Side-chain edits in a nanobody against a Brevundimonas putative head-tail joining protein

The target is a putative head-tail joining protein from Brevundimonas.

Target sequence: MRLGRLDTFIEIVRNGEIGRDEFNTPIYGEAVVVEAMAERVQQSGREYLAADGVQASRRIVFRTHRQPDIRLTDHVRMDGALLNIREVRPVGRLHMELHTEGAAS

Starting nanobody, numbered sequentially along the chain: EVQLQASGGGLVQPGGSLRLSCAASGIISSILATSWYRQAPGKQREVVATITRLGKIFYQDSVEGRFTISRDMAKNTVYLQMNSLKPEDTAVYFCNAKARLGGTVDYWGQGTQVTVSS

The structures and binding effects described here, however reasonable they look, are computed predictions and not measurements.

Mutant 1. The nanobody's Thr50 changes to Leu and Phe58 to Tyr, both in CDR2. The mutant is predicted to bind better than the starting design and becomes the reference. Leu50 keeps threonine's contact with target Met37, offering that nonpolar residue a more hydrophobic partner. Phe58 lay against target Ala36 and Met37; Tyr58 also reaches Met1 and Leu3 and hydrogen-bonds to the Met37 backbone. The pose shifts as well: the nanobody's Arg53 gains a hold on target Glu35, while its framework loses contacts with Gly4 and Asp7. The gain cannot be assigned to either edit alone.

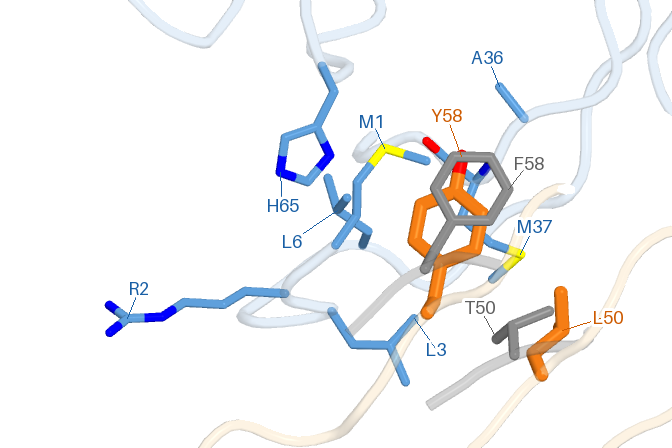
Phe58 to Tyr and Thr50 to Leu near target Met1, Leu3, Ala36 and Met37, with old side chains gray, new ones orange and target residues blue. Each close-up shows one of several predicted models, with close polar atoms joined by dashes; the description keeps to bonds found in a majority of the models.

Mutant 2. Four CDR2 edits come together: Arg53 to Asn, Leu54 to Ser, Lys56 to Ile and Tyr59 to Phe. This design scores above the reference and replaces it. Asn53 gives up arginine's salt bridge and only grazes target Glu35. Ser54 keeps leucine's backbone hydrogen bond to Glu35 and adds another through its hydroxyl, a natural partner for a carboxylate. Ile56 retains the contact with target Met1, trading lysine's contacts with Ala36 and Gln67 for nonpolar Val34. Phe59 preserves the backbone pairing with target Met1 and Leu3. Better matching of polar and nonpolar groups may explain the gain, though no edit is isolated.

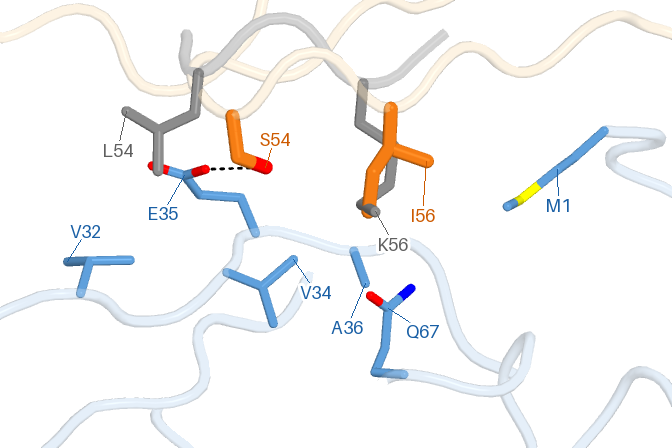
Lys56 to Ile and Leu54 to Ser beside target Met1, Val34, Glu35 and Gln67.

Mutant 3. The single edit is Tyr58 to Asp, and the mutant is predicted to bind far worse than the reference. In the reference, the tyrosine lies against target Met1, Leu3, Leu6, Ala36 and Met37 and bonds to the Met37 backbone. With aspartate, no reliable complex emerges. A short, charged side chain probably cannot cover this hydrophobic patch and is costly to bury there.

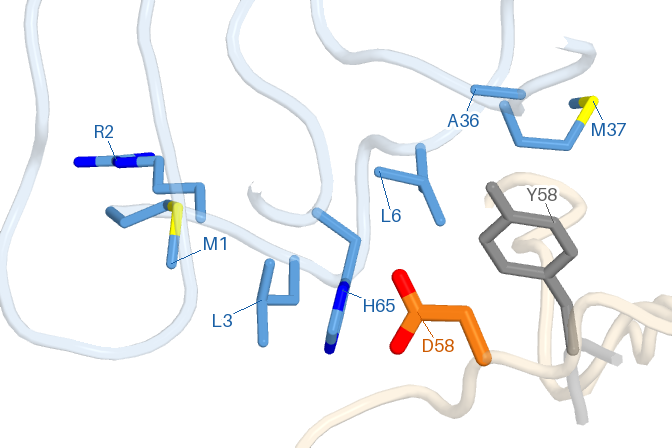
Tyr58 to Asp among target Met1, Leu3, Leu6, Ala36 and Met37.

Mutant 4. Leu32 in CDR1 goes to His, together with Asn53 to Ser, Ser54 to Ile and Tyr58 to Met. The result is greatly inferior by the score, and its placement on the target is uncertain. The edits alter leucine's contact with target Phe9 and Glu11, and remove both the serine hydroxyl at Glu35 and the ring on the hydrophobic patch. Methionine is nonpolar but cannot reproduce tyrosine's hydroxyl bond. Any of these losses could contribute.

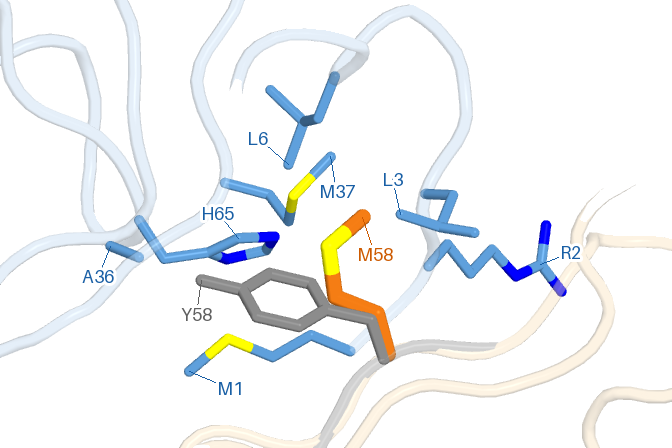
Tyr58 to Met near target Leu3, Leu6 and Met37, with the mutant laid onto the reference pose.

Mutant 5. In CDR3, Lys98 becomes Thr and Arg100 becomes Leu. The pair scores far below the reference, with no dependable binding mode. Lys98 rested on target Phe9, which the shorter threonine may fail to reach. Arg100 formed a salt bridge with target Glu11, although it also sat near the like charge of Arg77. Leucine removes both attraction and repulsion, and the two edits' effects cannot be separated.

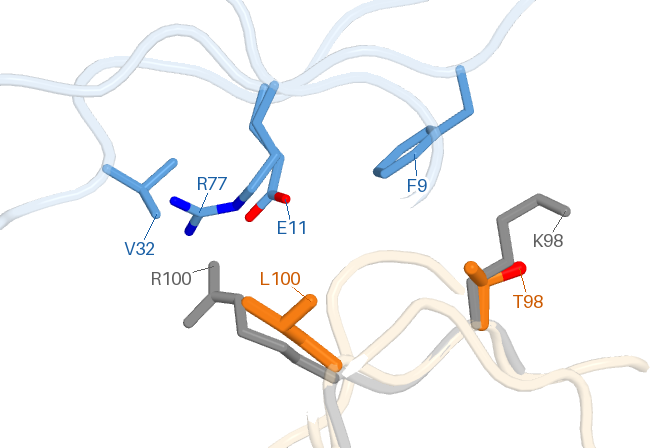
Arg100 to Leu and Lys98 to Thr near target Phe9, Glu11 and Arg77, overlaid on the reference pose.

Mutant 6. With Ala33 to Tyr in CDR1, predicted binding is much worse. The alanine methyl sits against target Phe9, and the tyrosine version finds no convincing pose. Two aromatic rings can pair well given room, but here the likely problem is crowding in a space that a methyl already fills.

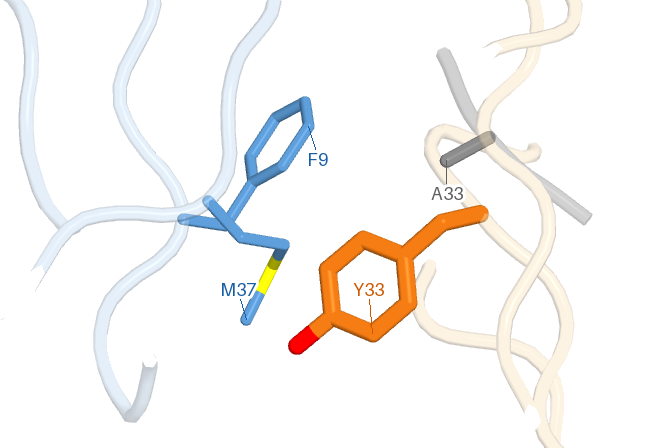
Ala33 to Tyr beside target Phe9 and Met37.

Mutant 7. Leu50 to Asn is combined with Tyr58 to Asn. The mutant falls far below the reference in score and cannot be placed with confidence. Both original side chains touch target Met37, and the tyrosine covers the neighboring nonpolar residues too. Small polar amides probably leave this surface poorly covered while shedding water for little return.

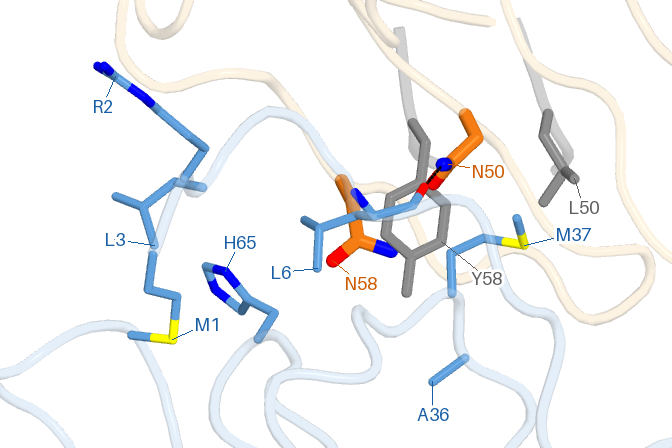
Tyr58 to Asn and Leu50 to Asn around target Leu3, Leu6, Ala36 and Met37.

Mutant 8. The edits are Leu32 to Thr and Arg100 to His. The mutant scores about level with the reference, which is retained. Thr32 loses leucine's contact with target Phe9 but gains a hydrogen bond to Glu11. His100 gives up the Glu11 salt bridge and leans on target Arg77, without arginine's full positive charge. These gains and losses may cancel. The salt bridge thus appears dispensable, at least when Glu11 has another partner.

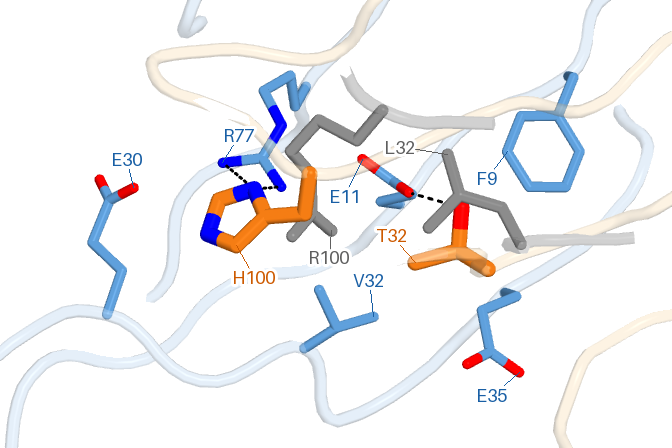
Leu32 to Thr and Arg100 to His near target Phe9, Glu11 and Arg77.

Mutant 9. Leu32 to Met accompanies Ser54 to Lys, Ile56 to Trp and Tyr58 to Trp. This combination is predicted to bind far worse, and no trustworthy pose results. Lysine might in principle pair with target Glu35, but it is much longer than the serine that bonds there. The tryptophans add bulk where Ile56 met target Met1 and Val34 and where Tyr58 covered the hydrophobic patch. Overcrowding is plausible, though no single edit can be blamed.

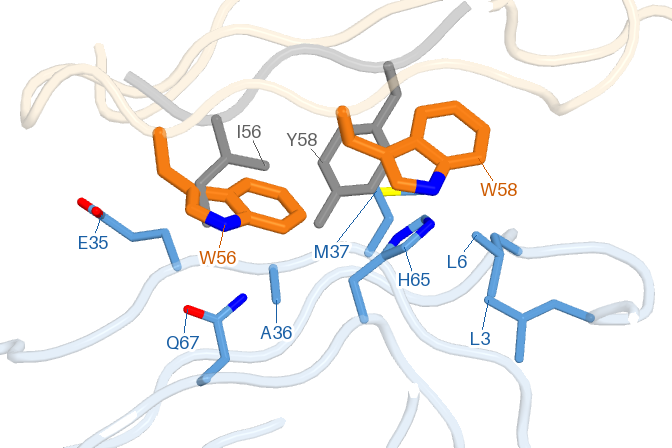
Tyr58 to Trp and Ile56 to Trp near target Leu3, Ala36, Met37 and Gln67.

Mutant 10. Asn53 and Ser54 both change to Tyr. By the score the mutant is far inferior, and its docking is unresolved. Asn53 made little contact, whereas Ser54 held target Glu35 through both backbone and side chain. Tyrosine also has a hydroxyl, but carries it much farther from the backbone, so it probably cannot stand in for serine.

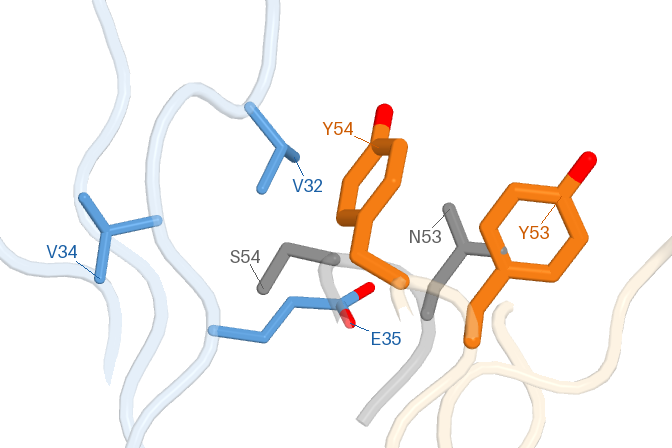
Ser54 to Tyr and Asn53 to Tyr beside target Val32, Val34 and Glu35.

Mutant 11. Ser54 to Glu is paired with Tyr58 to Met. The score drops far below that of the reference, and the complex is no longer well defined. Glu54 would bring a negative charge toward target Glu35 in place of a hydrogen-bond donor, while Met58 lacks the ring and hydroxyl that engaged target Met37. Either change could be damaging.

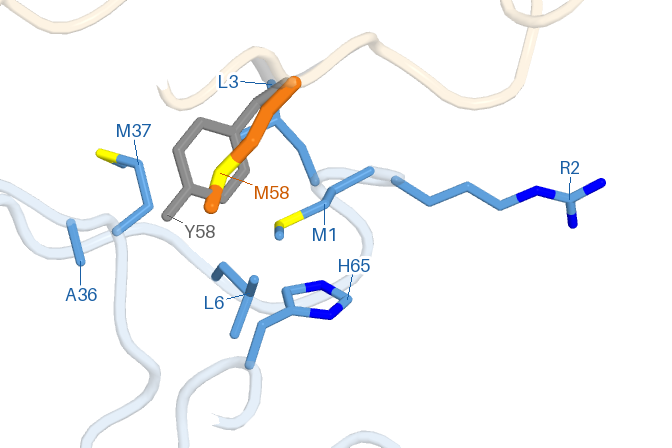
Tyr58 to Met near target Met1, Leu3, Ala36 and Met37, superimposed on the reference pose.

Mutant 12. The one edit, in CDR3, is Thr104 to Tyr. The mutant is superior by the score and is carried forward as the reference. Thr104 had no consistent contact in the previous reference. Tyr104 lies against target Phe9, Glu11, Met78 and Asp79, with hydrogen bonds to Glu11 and the Arg77 backbone, and its own backbone bonds to Asp79. A ring with a polar tip seems well suited to this mixed surface. The gain comes despite a lost hydrogen bond between the nanobody's Asp61 and target Gly4.

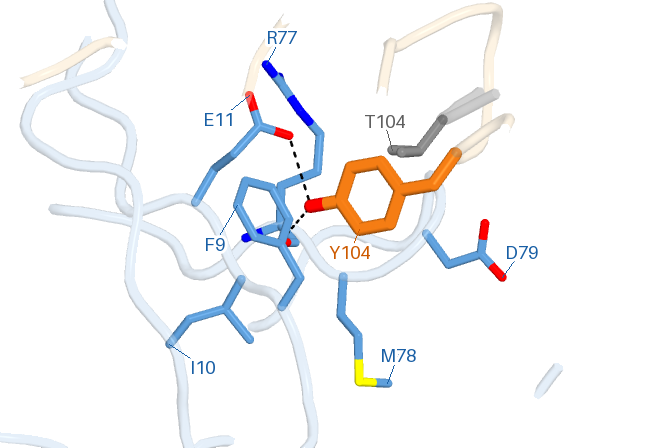
Thr104 to Tyr among target Phe9, Glu11, Arg77, Met78 and Asp79.

Mutant 13. The edits are Asn53 to Arg, Tyr58 to Asp, Phe59 to Tyr and Tyr104 to Ile. Binding is predicted to be far worse than for the new reference, with no credible pose. Arg53 and Tyr59 restore starting residues that were compatible with a complex. Asp58, already very damaging alone, could account for the result, and Ile104 additionally removes the hydroxyl that served target Glu11 and Arg77.

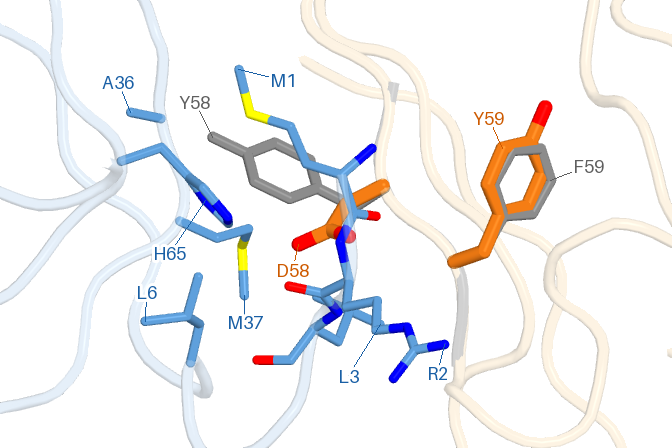
Tyr58 to Asp and Phe59 to Tyr near target Met1, Leu3 and Met37, laid onto the reference pose.

Mutant 14. Ile56 goes to Leu and Phe59 to His. Predicted binding is essentially unchanged, so the reference stays. Leu56 keeps the contacts with target Met1 and Val34 and adds Ala36. His59 makes the same backbone hydrogen bonds to target Met1 and Leu3 as phenylalanine and tyrosine did. The tolerance probably arises because one edit is conservative and the other position works through its main chain.

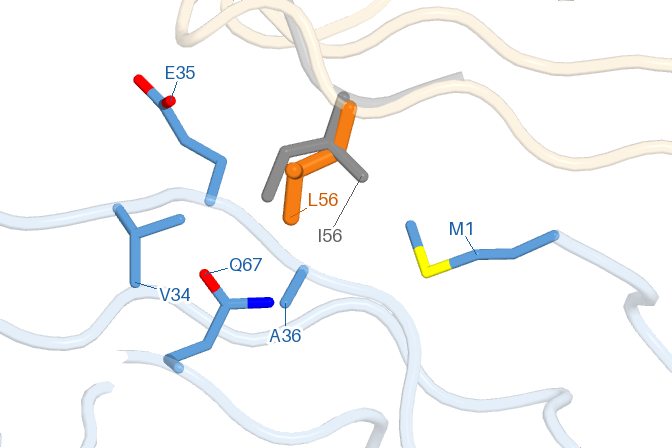
Ile56 to Leu beside target Met1, Val34 and Ala36.

Mutant 15. Tyr58 to Asp comes with three CDR3 edits: Leu101 to Ser, Gly103 to Thr and Tyr104 to Ile. The design scores far below the reference and lacks a settled position on the target. Leu101 had no lasting contact, and Gly103 only brushed target Asp79 and Gly80. Losing both well-connected tyrosines is the likelier cause, which leaves little to learn about positions 101 and 103.

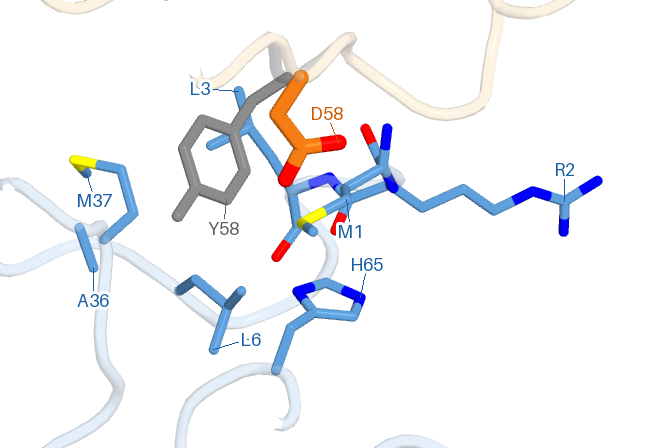
Tyr58 to Asp near target Leu3, Leu6, Ala36 and Met37, overlaid on the reference pose.

Mutant 16. Ser54 to Ile is the only edit, and the mutant is far inferior by the score. Serine touches target Val34 and hydrogen-bonds to Glu35; with isoleucine, the pose becomes unreliable. Loss of the hydroxyl is unlikely to be the whole reason, since earlier designs formed a complex with Leu54. Isoleucine branches next to the backbone and may disturb the main-chain bond to Glu35 that both leucine and serine made.

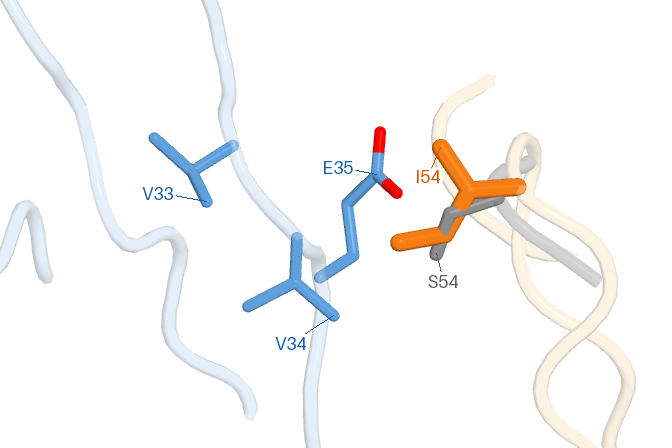
Ser54 to Ile beside target Val33, Val34 and Glu35, superimposed on the reference pose.

Mutant 17. Changing Tyr58 to Arg gives a mutant predicted to bind much worse, with no clear pose. Arginine is long enough to reach across the patch around target Leu3, Leu6 and Met37, but brings a charge to a surface that tyrosine covered with a neutral ring. Together with the aspartate result, this suggests that the site tolerates neither sign of charge.

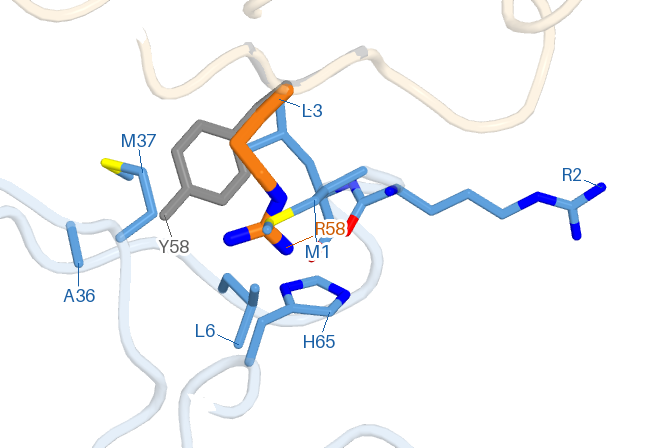
Tyr58 to Arg among target Met1, Leu3, Leu6 and Met37, laid onto the reference pose.

The best design overall is mutant 12, which is predicted to bind far better than the start and has a confidently modelled interface. It carries Thr50 to Leu, Arg53 to Asn, Leu54 to Ser, Lys56 to Ile, Phe58 to Tyr, Tyr59 to Phe and Thr104 to Tyr.

Its sequence: EVQLQASGGGLVQPGGSLRLSCAASGIISSILATSWYRQAPGKQREVVALITNSGIIYFQDSVEGRFTISRDMAKNTVYLQMNSLKPEDTAVYFCNAKARLGGYVDYWGQGTQVTVSS

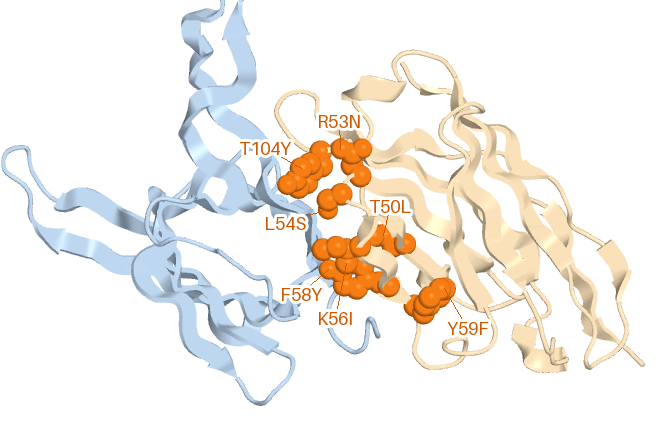
The whole final complex, with the target pale blue, the nanobody pale orange and side chains that differ from the start as orange spheres.

Against this target, the predictions favor a nanobody anchored by two tyrosines. Tyr58 covers the hydrophobic patch of target Met1, Leu3, Leu6, Ala36 and Met37, flanked by Leu50 and by Ile or Leu at 56. Tyr104 supplies a ring and hydrogen bonds around target Phe9, Glu11 and Arg77 to Asp79. Between these anchors, the favored residues are a small, polar Ser54 at target Glu35 and a small Ala33 at Phe9, where the nanobody's Lys98 is also best retained. Positions 57 and 59 pair with the target's N-terminal backbone, and 59 accepts several ring side chains, while 32 and 100 allow some joint variation.

The predictions most clearly disfavor a charge at 58, tyrosine at 33 and isoleucine at 54. Met, Asn or Trp at 58, and Lys, Glu or Tyr at 54, also look unpromising, although they appear only alongside other edits.